# Reading a nanobody interface with an AlpA family protein

The starting design is a 120-residue nanobody that lies against a helix and neighbouring loops of a bacterial AlpA family phage regulatory protein.

Target sequence: MSELRLYRLADIIGDKKQGIKPIIPVGRSSWYRGVQDGRYPKPVMLTKATPAWRSDEIDALIEKVSQESAAQR

Starting nanobody: EVQLAESGGGLVEPGGSLRLSCAASGRTSNIFVMGWGRQAPGKQRELVATIFTNGYERYVDSVKGRFTISRDNAKNTVYLQMNSLKPEDTAVYYCNALRSLRDGDLDASWGQGTQVTVSS

Folding the sequences together gives this model.
């Protein structure tokens, strides 16, 4: 059974100052552009200013990209 | 492109073990996930195990506790240790790698597959 976690932006794209290695190594601008464009999952807002992302949706993103590649080949 | 070379498949009795290997070559610099999918006859390909460069491992429930993904210290090589194999694990197993691109798009590559057959 997979546990649901909430990732903050730094957990996803990394933060060298805090020593956090990325899950998906893209830049901050690229991440938010992908969210706006629907390529990446939309956040859950923990507060008005504090976005977080569900771990199951990050897993689903990996699955989606993988499946799209398999289908086109 | 990324080239992925799988090995280690074969025929094994139920309860047996196999170890799959996959080496990545080519444009590997931005690989952030490697993993294994499998496709049984008449079914869609499913990811069964993934490992991120930060060390996170993910497994589908049907293989948890039986399969272990690991990565070589030299990078770009991934292994799948499959224990307690069952007939329902029979499938072609494909190595998978995801890269991040400069524009923030994600790209996925698959190997050509290695057959795993679990039968009496």
């Amino acid at each position: 059974m997979s546990e649901l976690r909430l990732y903050r932006l730094a957990d996803i794209i990394g933060d060298k100052k805090q020593g956090i290695k990325p899950i998906i190594p893209v830049g901050r601008s690229s991440w938010y552009r992908g969210v706006q464009d629907g390529r990446y999952p939309k956040p859950v807002m923990l507060t008005k200013a504090t976005p977080a992302w569900r771990s199951d949706e990050i897993d689903a993103l990996i699955e989606k990209v993988s499946q799209e590649s398999a289908a086109q080949r | 492109e990324v080239q992925l070379a799988e090995s280690g498949g074969g025929l094994v009795e139920p309860g047996g073990s196999l170890r799959l290997s996959c080496a990545a070559s080519g444009r590997t610099s931005n690989i952030f996930v490697m993993g294994w999918g499998r496709q049984a006859p008449g079914k869609q390909r499913e990811l069964v195990a993934t490992i991120f460069t930060n060390g996170y491992e993910r497994y589908v429930d049907s293989v948890k506790g039986r399969f272990t993904i690991s990565r070589d210290n030299a990078k770009n090589t991934v292994y799948l240790q499959m224990n307690s194999l069952k007939p329902e694990d029979t499938a072609v197993y494909y190595c998978n790698a995801l890269r991040s691109l400069r524009d923030g798009d994600l790209d996925a590559s698959w190997g050509q597959g290695t057959q795993v057959t679990v039968s009496s």

Residues are numbered sequentially along each chain, without an antibody numbering scheme. All structures and effects described here are model predictions, and none has been checked by experiment.

The binder's F32 (CDR1), F52 (CDR2) and L98 (CDR3) gather around target I62. Its CDR2 also reaches target Y7 and D59, while CDR3 extends to target R39, Y40 and V65. Framework residues R45, L47 and W110 lie along the target helix between E63 and A70.

Each trial edits the parent sequence, meaning the best binder so far.

## Trial 1: F52A and G104P

Binder F52 packs against target I23 and I62, and G104 forms a backbone hydrogen bond with target Y40. What happens with alanine and proline in their places?

Result: Predicted binding is weaker, so the parent sequence stays. Neither new residue holds a steady contact, and binder F32 loses target I62. Alanine lacks the ring's reach and proline has no backbone NH, so either could be responsible.

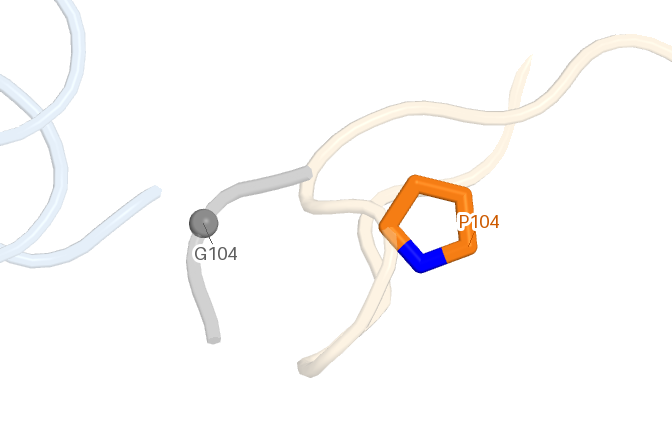
G104P, with the old binder laid onto the new pose and no target residue near enough to draw; close-ups show old side chains in gray, new ones in orange and target residues in blue. Dashes in these pictures mark polar contacts in a single prediction; the description keeps to bonds found in a majority of the models.

## Trial 2: Y56R and D107E

Binder Y56 rests on target Y7 and I23, while D107 only grazes target V65. How do an arginine and a longer acid fare?

Result: The pair is predicted to improve binding and is carried forward. R56 forms a salt bridge with target D59, and binder F32 gains target I23, although binder R58 loses its hydrogen bond to target Y7. E107 makes no steady contact, so the new charge pair is the likelier cause, though neither edit is tried alone.

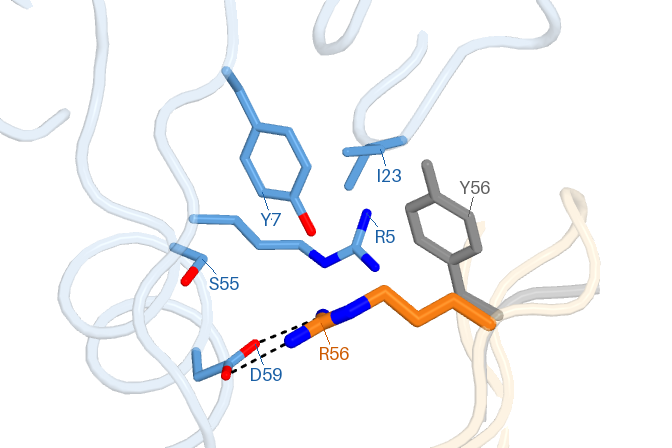
Y56R with target R5, Y7, I23, S55 and D59.

## Trial 3: R58N and S100V

Binder R58 now forms salt bridges with target D59 and E63. S100 touches target P25 and hydrogen-bonds to its backbone. What follows from replacing them with asparagine and valine?

Result: Predicted binding is stronger, and both edits join the parent sequence. N58 hydrogen-bonds to target D59, V100 packs against target P25 and V26, and binder F52 gains target I58. Valine may suit this nonpolar loop, and with R56 already paired to target D59, a second arginine may be unnecessary.

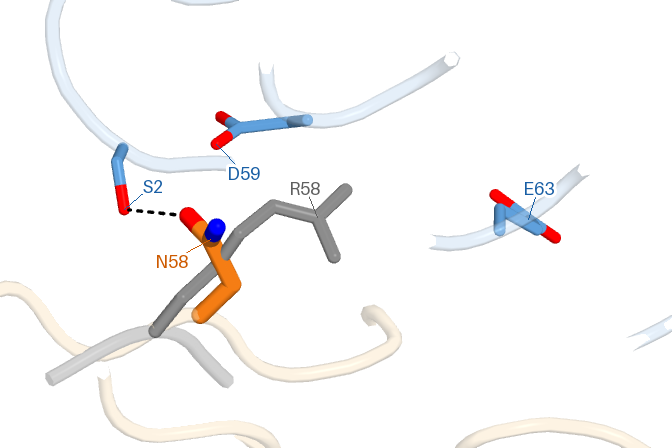
R58N with target S2, D59 and E63.

## Trial 4: F32Y and N58S

Binder F32 nestles among target I23, I24, P25 and I62, and N58 hydrogen-bonds to target D59. What do a hydroxyl on the ring and a shorter polar residue do?

Result: Together they are predicted to impair binding severely and are dropped. Y32 no longer touches target I23, and S58 trades the hydrogen bond for contact with target M1. The hydroxyl may sit poorly in nonpolar surroundings, or serine may be too short to reach the acid.

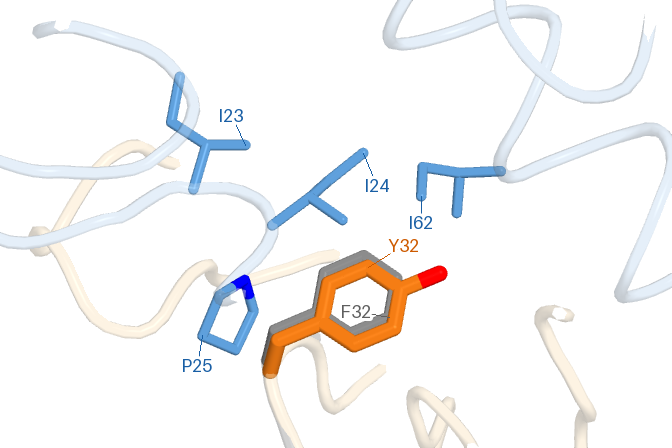
F32Y with target I23, I24, P25 and I62.

## Trial 5: F32L and E107D

Binder F32 bridges the target's I23–P25 loop and I62, whereas E107 just brushes target V65. How does the design respond to leucine and a return to aspartate?

Result: Predicted binding is much weaker, and the parent sequence stands. L32 keeps only target I24 and P25, and binder F52 loses target I58. D107 remains peripheral, so suspicion falls mainly on leucine, which seems too small to span loop and helix.

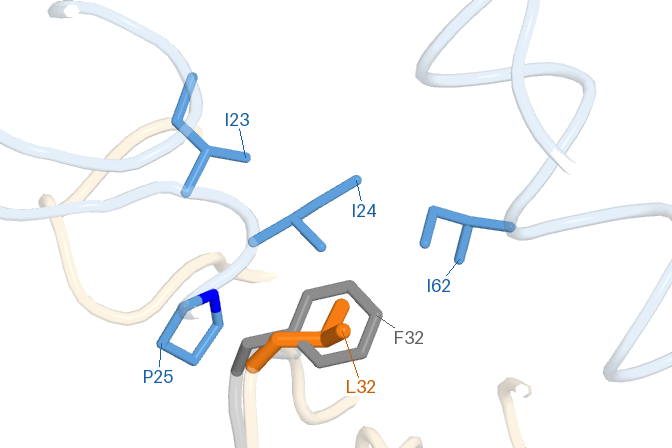
F32L with target I23, I24, P25 and I62.

## Trial 6: D103P

Binder D103 makes a backbone hydrogen bond with target R39. What is the effect of proline here?

Result: The edit is predicted to be deleterious and is not kept. The backbone bond switches to target S30, and binder F52 loses target I58. Proline's restricted geometry probably reshapes this part of CDR3.

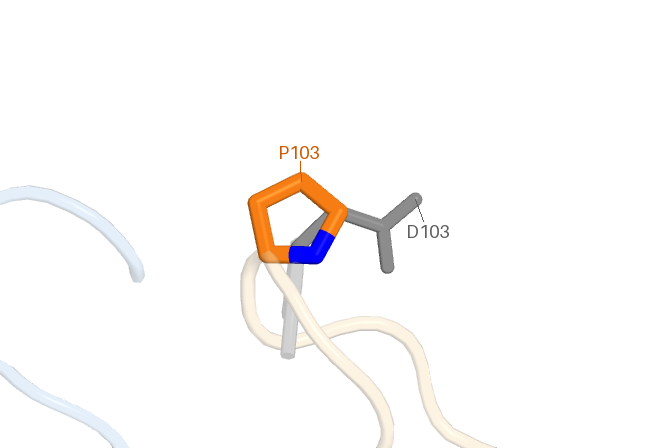
D103P, with no target residue near enough to draw.

## Trial 7: T53N and L106Q

Binder T53 has only a glancing contact with target P22, while L106 packs against target Y40, L61 and V65. What happens when both become amides?

Result: Predicted binding is far weaker, so both edits are discarded. The model cannot place the binder reliably, leaving no new contacts to interpret. A polar glutamine in leucine's hydrophobic site is a plausible cause, but T53N may contribute.

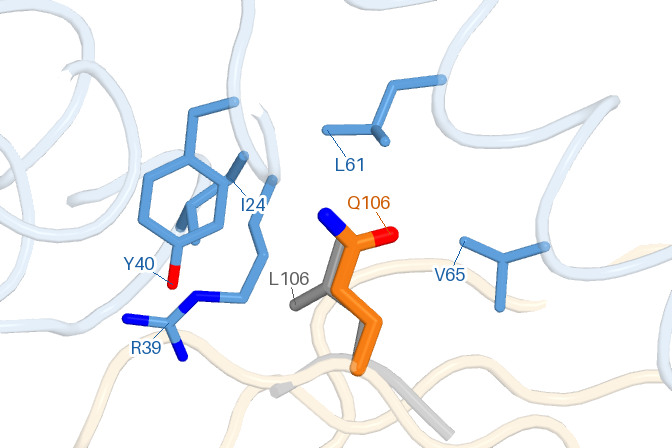
L106Q, with the variant laid onto the earlier design's pose beside target I24, R39, Y40, L61 and V65.

## Trial 8: F52Y

Binder F52 lies against target I23, I58 and I62. Does adding a hydroxyl matter?

Result: The edit is predicted to be neutral, and the parent sequence retains F52. Y52 keeps target I23 and I62, loses I58 and hydrogen-bonds to D59. The polar gain may roughly offset the lost packing.

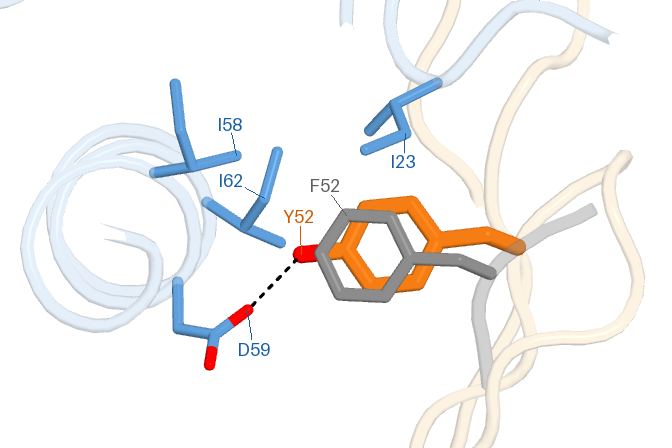
F52Y with target I23, I58, D59 and I62.

## Trial 9: F52R and L106H

Binder F52 covers three target isoleucines, and L106 sits against target Y40, L61 and V65. How do arginine and histidine compare?

Result: This pair is predicted to be strongly deleterious and is set aside. The binder shifts position. R52 forms a salt bridge with target D59 but loses I23 and I58, while H106 retains only target V65. Binder F32 also loses target I24 and I62. The added charge pair apparently cannot offset disruption of two hydrophobic sites.

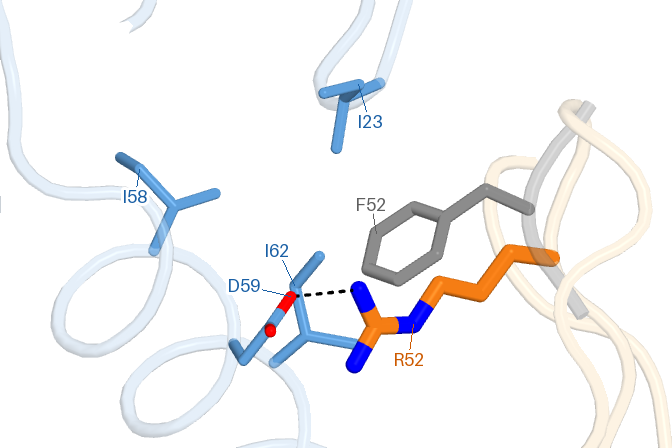
F52R with target I23, I58, D59 and I62.

## Trial 10: G104F and A108V

Binder G104 makes a backbone hydrogen bond with target Y40. A108 touches target V65 and makes a backbone bond with S69. What does extra bulk do at these positions?

Result: The edits are predicted to impair binding and are not retained. F104 keeps its backbone bond and adds packing with target S30, R33 and R39. V108 touches target V65, S66 and S69 but lacks the backbone bond. Binder L98, D103 and L106 each lose a contact, suggesting that the bulk nudges CDR3 out of place.

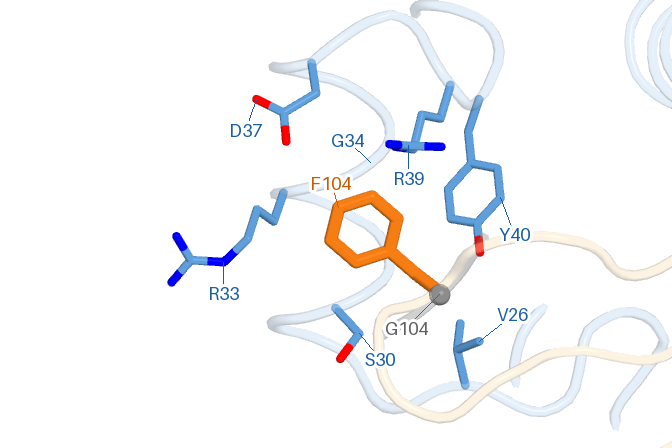
G104F with nearby target residues, including S30, R33, R39 and Y40.

## Trial 11: R56S and L98P

Binder R56 pairs with target D59, and L98 packs against target I62 and V65. What changes with serine and proline?

Result: Predicted binding is much weaker, leaving the parent sequence unchanged. S56 only skims target R5 and Y7, and P98 scarcely reaches target I62 and S66. Losing the salt bridge, losing packing and constraining CDR3 could all play a part.

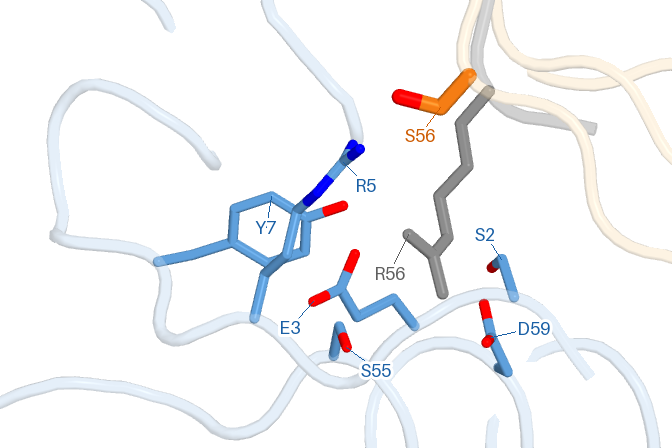
R56S with nearby target residues, including R5, Y7, S55 and D59.

## Trial 12: L98V

Binder L98 contacts target I62 and V65. How does a shorter, branched side chain perform?

Result: This single edit is predicted to be beneficial and enters the parent sequence. V98 keeps only target I62, but binder R56 gains hydrogen bonds to target S55 and the E3 backbone, and binder A108 gains target S66. Valine may let the whole binder settle better, since its own contacts do not explain the gain.

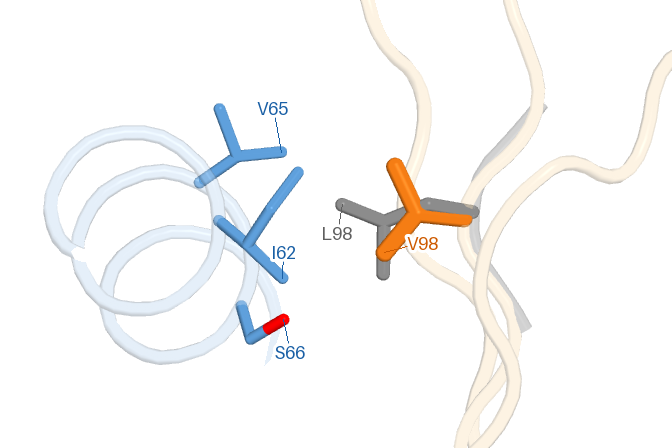
L98V with target I62, V65 and S66.

## Trial 13: L106R and A108E

Binder L106 packs against target Y40, L61 and V65. A108 touches target V65 and S66 and makes a backbone bond with S69. What happens when both carry a charge?

Result: Predicted binding is far weaker, and neither edit is kept. No dependable binding position emerges. Burying long, charged side chains against this largely nonpolar surface is probably costly, though their separate effects are unknown.

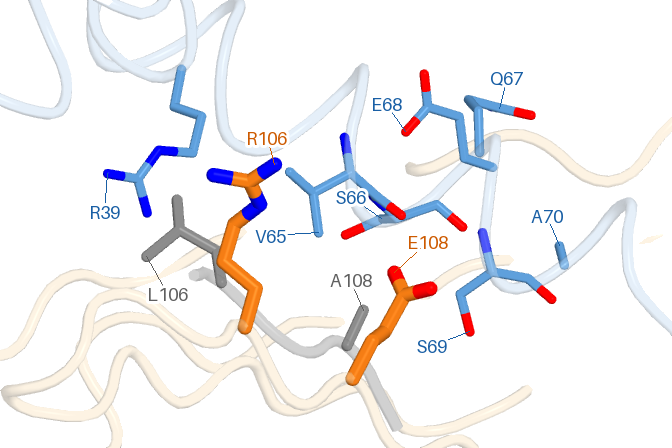
L106R and A108E, with the variant laid onto the earlier design's pose beside target R39 and V65 through A70.

## Trial 14: D103Y and G104E

Binder D103 and G104 make backbone hydrogen bonds with target R39 and Y40, respectively. How do tyrosine and glutamate fare in this stretch?

Result: They are predicted to impair binding greatly and are dropped. E104 forms a salt bridge with target R33, a hydrogen bond with S30, and backbone bonds with R39 and Y40. Y103 hardly meets target R39, however, and binder F32 and R56 lose contacts. The local gains may come at the expense of overall fit, although the contacts do not fully explain so large a drop.

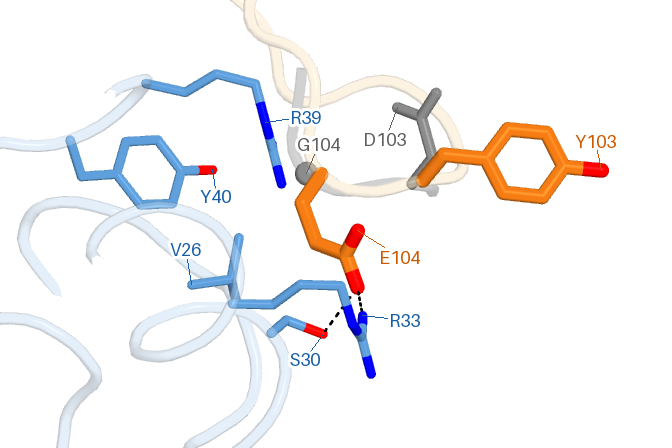
G104E and D103Y with target V26, S30, R33, R39 and Y40.

## Trial 15: V33D and A108T

Binder V33 touches target I62, and A108 lies against target V65, S66 and S69. What do aspartate and threonine do here?

Result: The combination is predicted to be highly deleterious, so the parent sequence stays. The binder's placement becomes too uncertain to assign contacts. An acid beside target I62 is probably unfavorable, and branched threonine may crowd the helix.

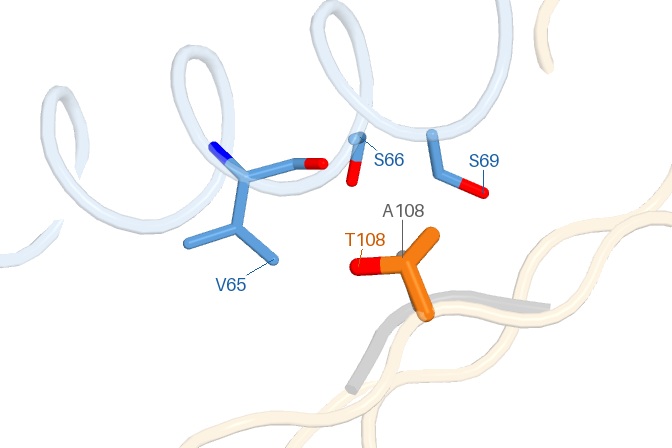
A108T, with the variant laid onto the earlier design's pose beside target V65, S66 and S69.

## Trial 16: F52M and R56S

Binder F52 contacts target I23, I58 and I62. R56 sits near the like charge of target R5, pairs with D59 and hydrogen-bonds to S55 and the E3 backbone. How do methionine and serine compare?

Result: Predicted binding is weaker, and the edits are not kept. M52 retains target I23 and I62, but S56 merely grazes target Y7, and binder N58 loses its bond to target D59. The lost polar network probably outweighs any relief from repulsion, though removing the ring may also matter.

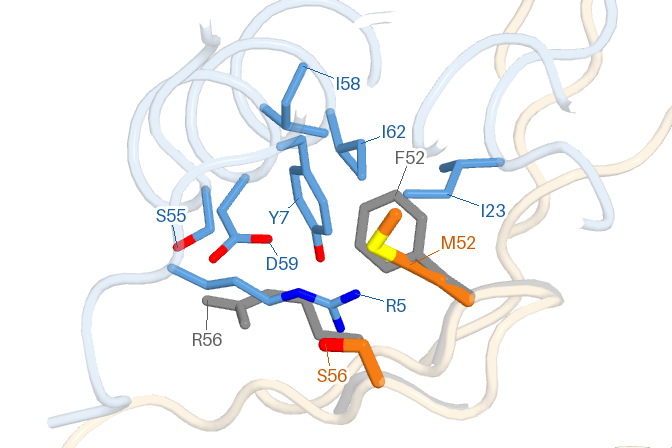
F52M and R56S with nearby target residues, including R5, I23, S55, I58, D59 and I62.

## Trial 17: A108S

Binder A108 packs against target V65 and S66 and makes a backbone bond with S69. Does a small hydroxyl make a difference?

Result: Predicted binding is essentially unchanged, and A108 stays. S108 preserves those contacts and adds a hydrogen bond to target S66. Serine appears small enough to fit, while its new bond may only repay the cost of shedding water.

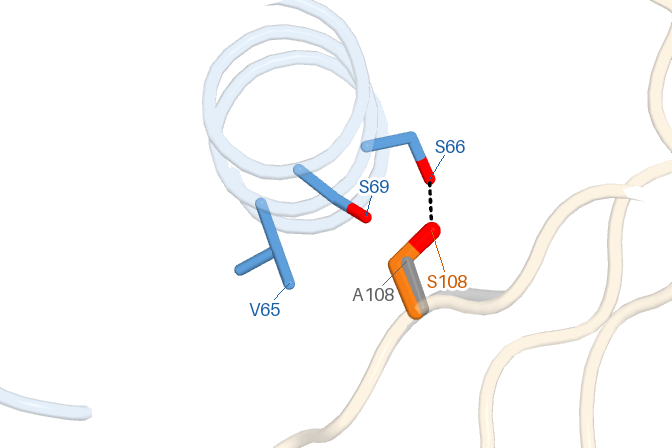
A108S with target V65, S66 and S69.

## The final design

The best design is the one from trial 12, carrying Y56R, R58N, L98V, S100V and D107E. Its predicted binding is much stronger than that of the starting design, and its interface is modelled with confidence.

Final nanobody: EVQLAESGGGLVEPGGSLRLSCAASGRTSNIFVMGWGRQAPGKQRELVATIFTNGRENYVDSVKGRFTISRDNAKNTVYLQMNSLKPEDTAVYYCNAVRVLRDGDLEASWGQGTQVTVSS

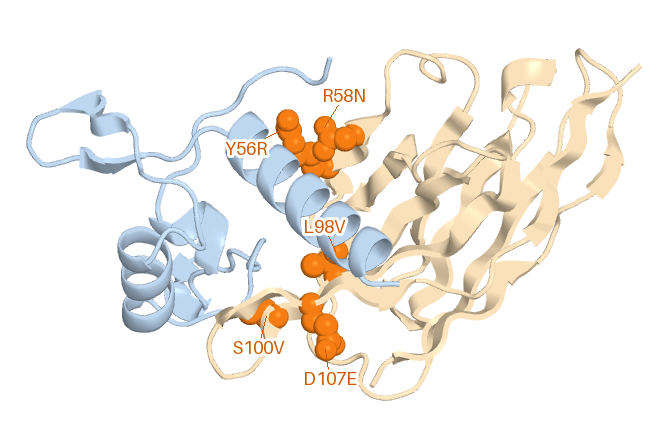
The whole final complex, with the target in pale blue, the binder in pale orange and side chains that differ from the start as orange spheres.

## What this target wants from a binder

The predictions favor hydrophobic coverage of target I23–V26, I58 and I62. The binder supplies it with phenylalanine at 32, phenylalanine or tyrosine at 52, and valines at 33, 98 and 100. Binder L106 covers a second patch at target Y40, L61 and V65, while framework R45, L47 and W110 line the helix.

Around target D59, the favored binder combines arginine at 56 with asparagine at 58. Near target R39 and Y40, it keeps the backbone bonds of D103 and G104 and the salt bridge of D105. Binder position 108 appears to need a small residue, alanine or serine.

The predictions argue against polar or charged residues at binder positions 33 and 106, replacing F32, prolines at the CDR3 positions tried, and bulk at 104 or 108. Most of these warnings rest on paired edits, so individual blame is uncertain. Across the trials, an added hydrogen bond or salt bridge is not predicted to help when the surrounding packing suffers.